# Designing a minibinder against arsenate reductase

The target was arsenate reductase from Actinomycetes.

Target sequence: MTVPEDWAPDACTLPTSDRPLRVAEFDELFTFVVRADRRAPTLLELVLRRIVEAPARDLARRENECCSFFTFQFEPLGDDVVMHIGVPPEQVGVLDALEARAARQ

Starting binder sequence: SAEELAEMLREVMEVFSELARLRFQIEQYERRKAAGEPTDEPGEPVAGIPALLDAEYERAKARRRELRRMMDEYDRRLNQ

Backbone model:
């Protein structure tokens, strides 16, 4: 069993049958990450190619609907966009898992 | 024009969704195969499915690069 665990599904309401697709959507998004910066235990910043801003915003909105503890914000950075991903302290492990998955590409 | 940009963004959204779905299908197939689980669906041949999905994935990636070039050109025109 080499399929990695996704981030904290217990705190999220997305049906189990839908999680693998959601993970694949994030994995596809992560192929456009220029740089990832862990600013704090509760804050991850992803610098993304501008072309994926629209899908990134849509994915963030959908993830927030099932996992309301996320805070997603987007800020322009020249030809890129910064995706800010925040969690409360009790969900730092979720952000750890997300960061690890983004690093794998 | 704003309508041209909106149409290009919709196309990017569609390509992104297609790529994500193909990634999911390939990964699910490989996971079931590695685990020794049945990989056939009713009416679907097992052999050849990963190669077909890979070809579709590469086609969608080529489409994404084309859309990126169009979007960069459009953005350049708006800033001049």

Nothing described here was made or measured; all structures and effects on binding are predictions.

## The binder's two helices

Trial 1 combined M13F, L67V and D75Y, and scored far below the starting design. Binder M13 had rested against target A54, P55 and D58, L67 had grazed target I51, and D75 had formed a salt bridge with target R50. The variant could not be placed reliably, so the added bulk and the lost charge could not be judged separately.

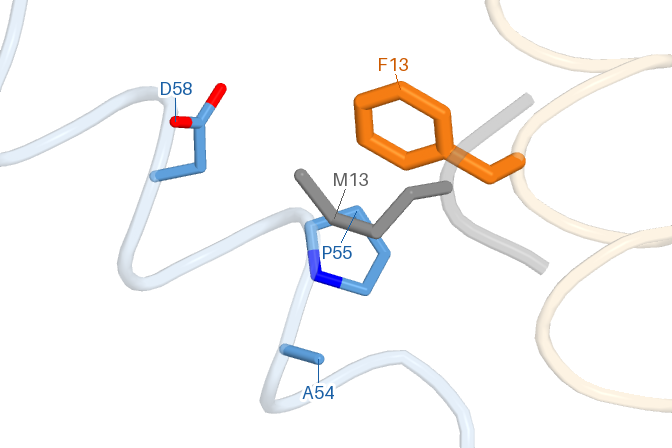
M13F beside target A54, P55 and D58, with the old side chain gray, the new one orange and target residues blue. These views use one predicted model apiece and draw its polar contacts as dashes; the text counts only contacts that most of the models share.

Trial 2 made the single mutation F24L, for a large predicted gain. Leucine covered target P20 and L21 just as phenylalanine had, while binder F16 reached target E25 and binder M71 left target I51. The smaller side chain may have let the first helix settle better, although the contacts alone did not explain the size of the gain. This became the running best.

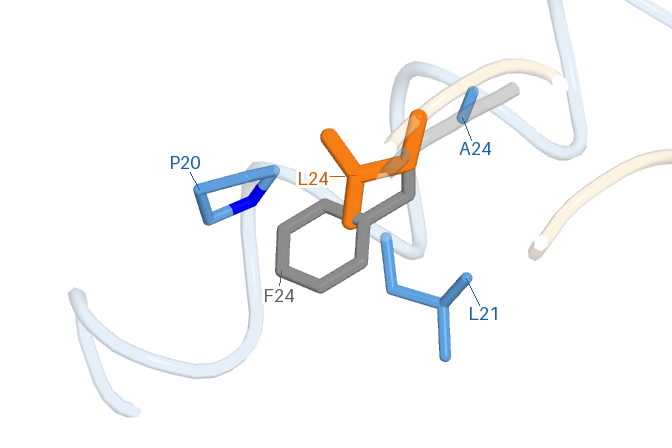
F24L beside target P20, L21 and A24.

With V12L, R23E and R64E in trial 3, computed binding went down sharply. Binder V12 had touched target P55, and both arginines had formed salt bridges with target E28. No dependable pose emerged, but two new negative charges near that glutamate were a plausible cause.

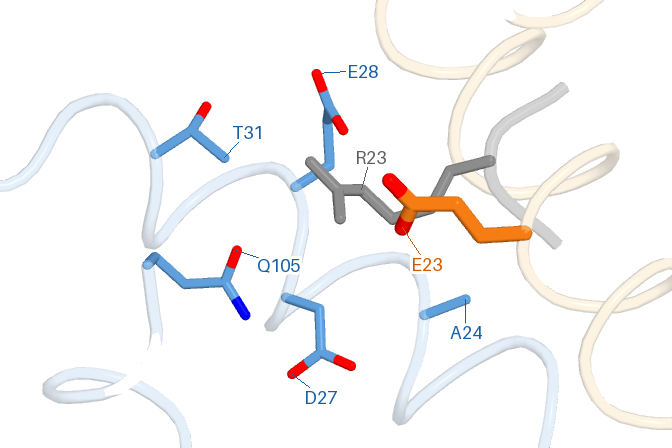
R23E among target A24, D27, E28, T31 and Q105.

## The target loop at R50 and I51

Trial 4 introduced V46E, Y74L and L78Y, and scored far above the running best. None of these binder positions had made steady contact before. Near the end of the second helix, L74 now met target I51 and Y78 lay against target R50 and I51, while E46, in a loop, still made no lasting contact.

Nearby, binder R68 traded target I51 for a salt bridge with E28 and a hydrogen bond to T31, and binder M71 replaced R64 against target F32. Binder Y57 lost its hydrogen bond to target E28. The trial could not apportion credit, and all three mutations were carried forward.

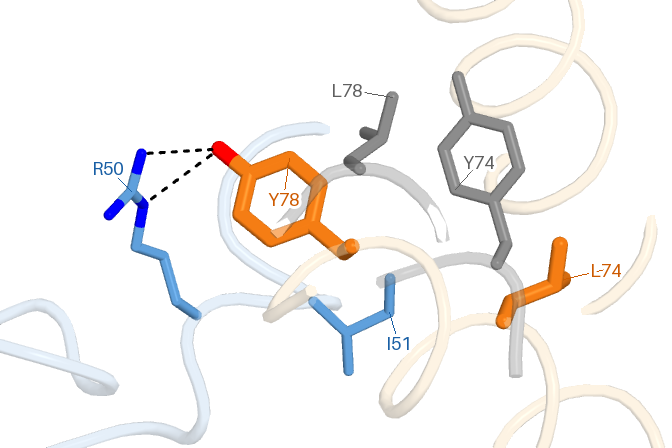
L78Y and Y74L beside target R50 and I51, with the old binder superimposed on the new pose.

## Along the first helix

A20G, in trial 5, brought a large predicted loss. Binder A20 had fitted against target E25, whereas glycine only brushed target L21, A24 and E28. Binder R68 also lost its polar contacts, and D75 its salt bridge, which by then was with target R49. Glycine removes a methyl group and tends to destabilize helices; either could have mattered.

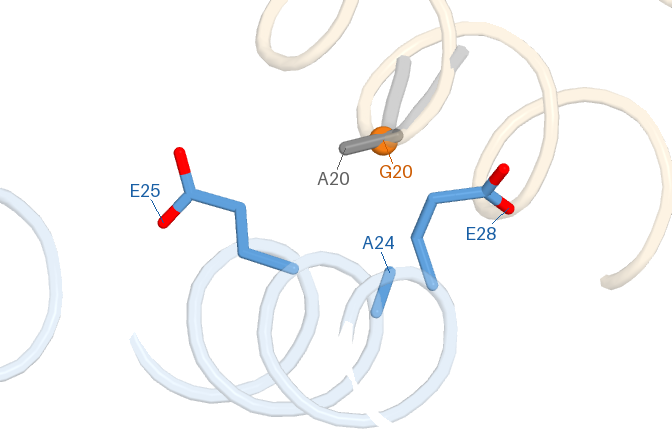
A20G beside target A24, E25 and E28.

Trial 6 tried M13L, and computed binding hardly moved. Leucine kept target A54 and P55 but no longer reached D58, suggesting that this last contact contributed little. The running best kept its methionine.

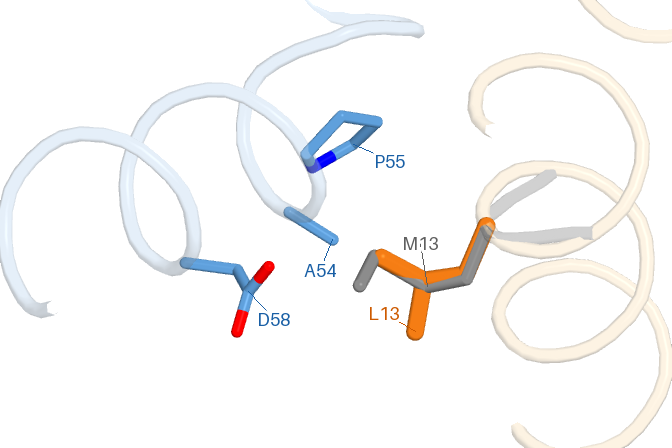
M13L beside target A54, P55 and D58.

In trial 7, M13E, Q28S and D75E together scored about level with the running best and were not kept. Binder E13 touched only target A54, and binder position 28 made no steady contact in either form. Binder E75, still acidic, preserved both the salt bridge with target R49 and the contact with I51.

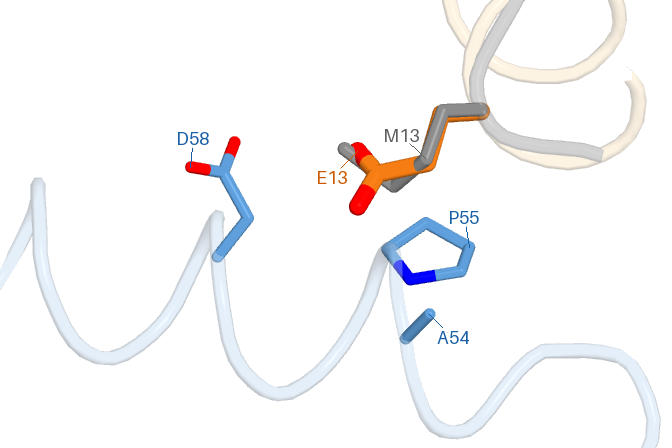
M13E beside target A54, P55 and D58.

Trial 8 combined V12Y, F16M and D75F, and computed binding fell steeply. Binder V12 had sat against target I51 and P55, and F16 had spanned target E25, E28, L29 and P55. The variant's pose was too uncertain to interpret. Crowding at position 12, removal of the ring at 16 and loss of the acid at 75 were all possible causes.

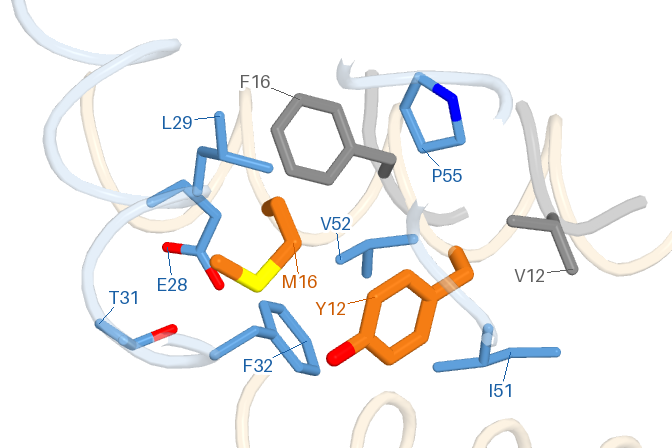
F16M and V12Y superimposed on the earlier pose, near target E28, L29, F32, I51 and P55.

R23L, in trial 9, gave neither a predicted gain nor a loss, and was set aside. Binder R23 had touched target A24 and D27, paired with E28 and hydrogen-bonded to Q105. Leucine gave up the polar bonds but lay against target D27 and E28, while binder L24 picked up target A24. The nonpolar contacts may have compensated, particularly as binder R64 and R68 remained available to pair with target E28.

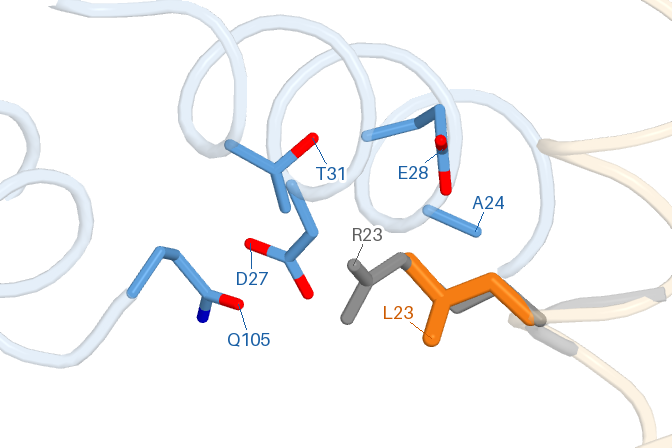
R23L among target A24, D27, E28, T31 and Q105.

Trial 10, M13Q, left computed binding essentially unchanged. Glutamine retained only target P55 of methionine's three partners, further evidence that this binder position tolerated some polarity. The running best stood.

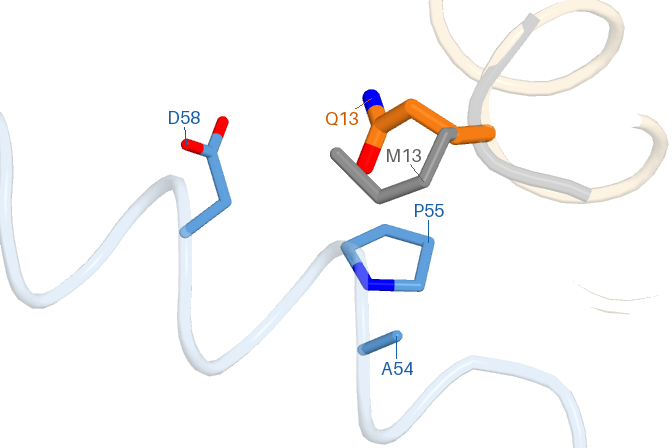
M13Q beside target A54, P55 and D58.

## The target's E28 and the second helix

Trial 11 made R23A, R64E and R68M, with a large predicted loss. All three binder arginines had formed salt bridges with target E28. Now A23 scarcely reached it, E64 put a like charge beside it, and M68 kept only target F32, losing the hydrogen bond to T31 too. The pose shifted. One bridge had been dispensable in trial 9, but removing all three while adding repulsion was apparently too much.

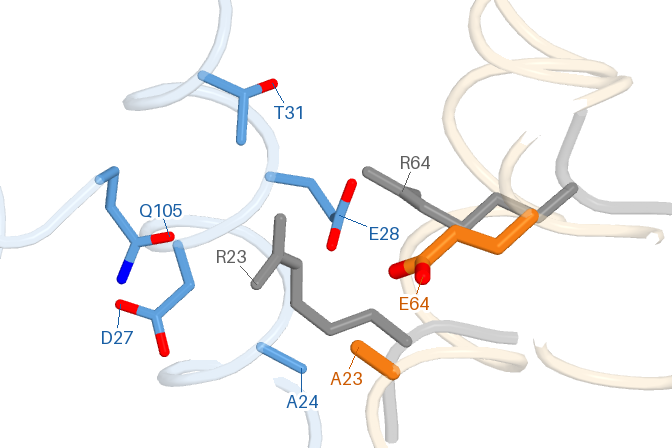
R23A and R64E near target A24, D27, E28, T31 and Q105.

With Y78S alone, trial 12 scored far below the running best. Serine made no steady contact where the ring had covered target R50 and I51. The rearrangement of trial 4 also reversed: binder R68 left target E28 and T31 for I51, and binder M71 left target F32. This suggested that the tyrosine both supplied contact and held the second helix in position.

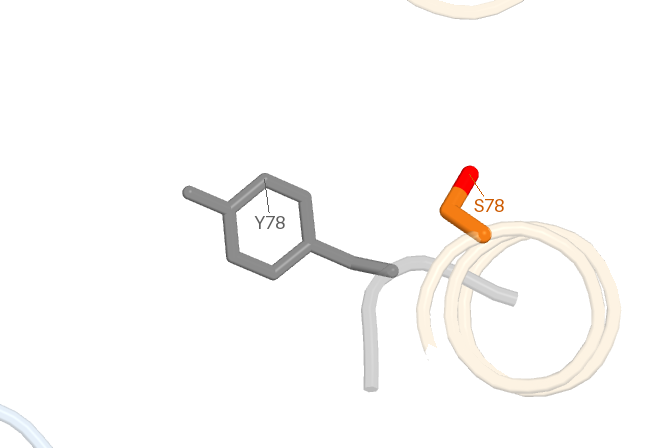
Y78S, with the old binder superimposed on the new pose.

## The target helix from P20 to F32

F16L, L24K and E27M, in trial 13, sent computed binding far down, and no trustworthy pose was found. Replacing binder E27 removed a like charge near target D27, which might have been expected to help. Any benefit was presumably outweighed by shrinking binder F16, by placing lysine against the nonpolar target P20 and L21, or by both.

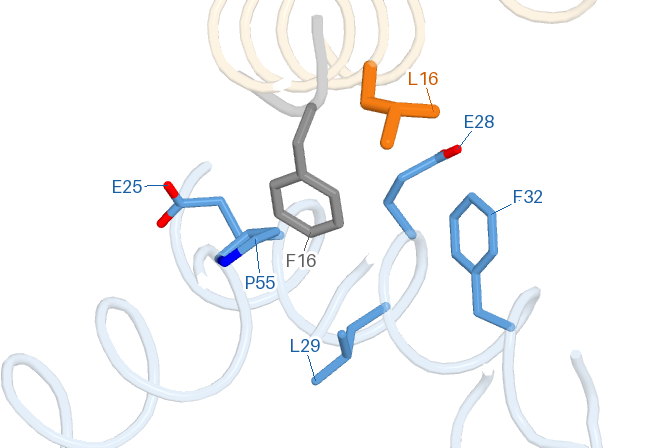
F16L superimposed on the earlier pose, near target E25, E28, L29, F32 and P55.

Trial 14 combined F16M, L24M and Y78W, and the predicted loss was large. Binder M16 exchanged target E25 for F32 and V52, and M24 stayed on target P20 and L21. Binder W78, however, found no steady contact, R68 lost its polar bonds, and V12 left target P55. The resemblance to trial 12 pointed toward position 78, although the methionines could have contributed.

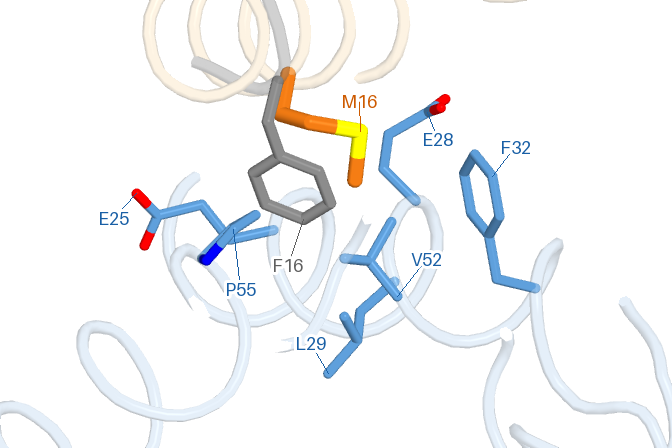
F16M among target E25, E28, L29, F32, V52 and P55.

Trial 15 made L24E, which scored far below the running best. Glutamate still touched target P20 and L21, but a charge against nonpolar side chains probably paid a price for shedding water. At the other end of the interface, binder Y78 lost target R50 and I51, and binder D75 also lost I51.

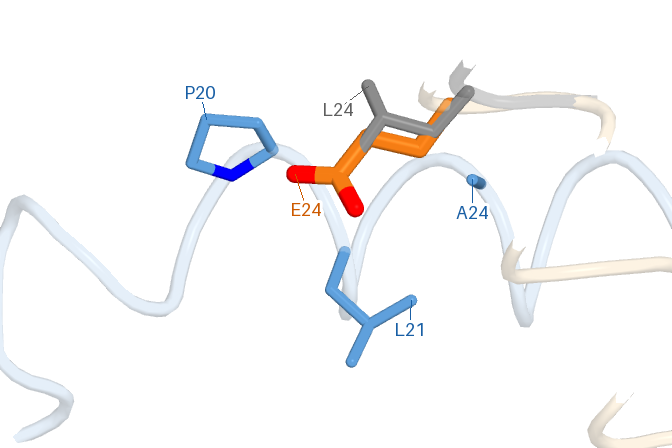
L24E beside target P20, L21 and A24.

A20M, in trial 16, produced a large predicted loss. Where binder A20 had nestled against target E25, methionine left the complex without a well-defined pose. Taken with A20G, this suggested a tight space that suited a methyl group but could not hold a long side chain.

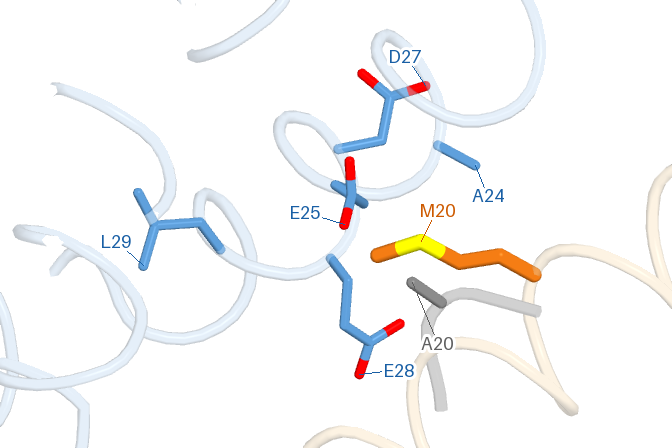
A20M superimposed on the earlier pose, near target A24, E25, D27, E28 and L29.

## The complete interface

The best design overall came from trial 4 and carried F24L, V46E, Y74L and L78Y. It scored far above the starting design, and its interface was predicted with confidence.

Final binder sequence: SAEELAEMLREVMEVFSELARLRLQIEQYERRKAAGEPTDEPGEPEAGIPALLDAEYERAKARRRELRRMMDELDRRYNQ

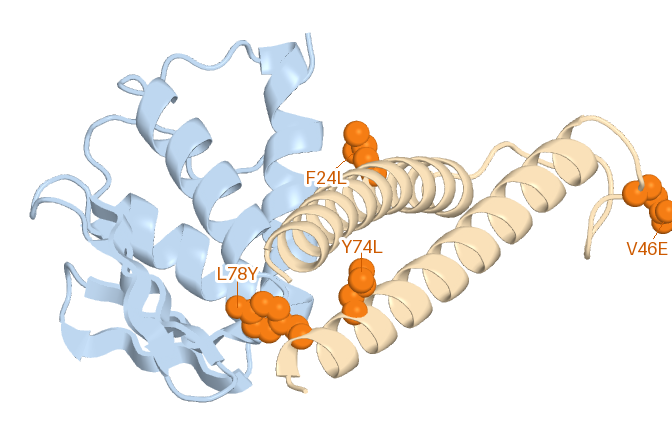
The final complex, with the target pale blue, the binder pale orange and the mutated side chains as orange spheres.

The predictions favored a first binder helix with leucine at 24 against target P20 and L21, and alanine at 20 against target E25. Binder V12 and F16 covered the surface around target P55, although neither was varied alone. On the second helix, they favored tyrosine at 78 against target R50 and I51, accompanied by binder L74 on target I51, binder M71 on target F32 and an acid at 75 facing target R49.

Between these nonpolar patches, target E28 appeared to want positive partners, supplied by binder R23, R64 and R68. Position 23 also accepted leucine, and position 13 accepted leucine or glutamine. The predictions argued against glycine or a long side chain at 20, glutamate at 24, serine at 78, and replacing the arginines around target E28 with acids.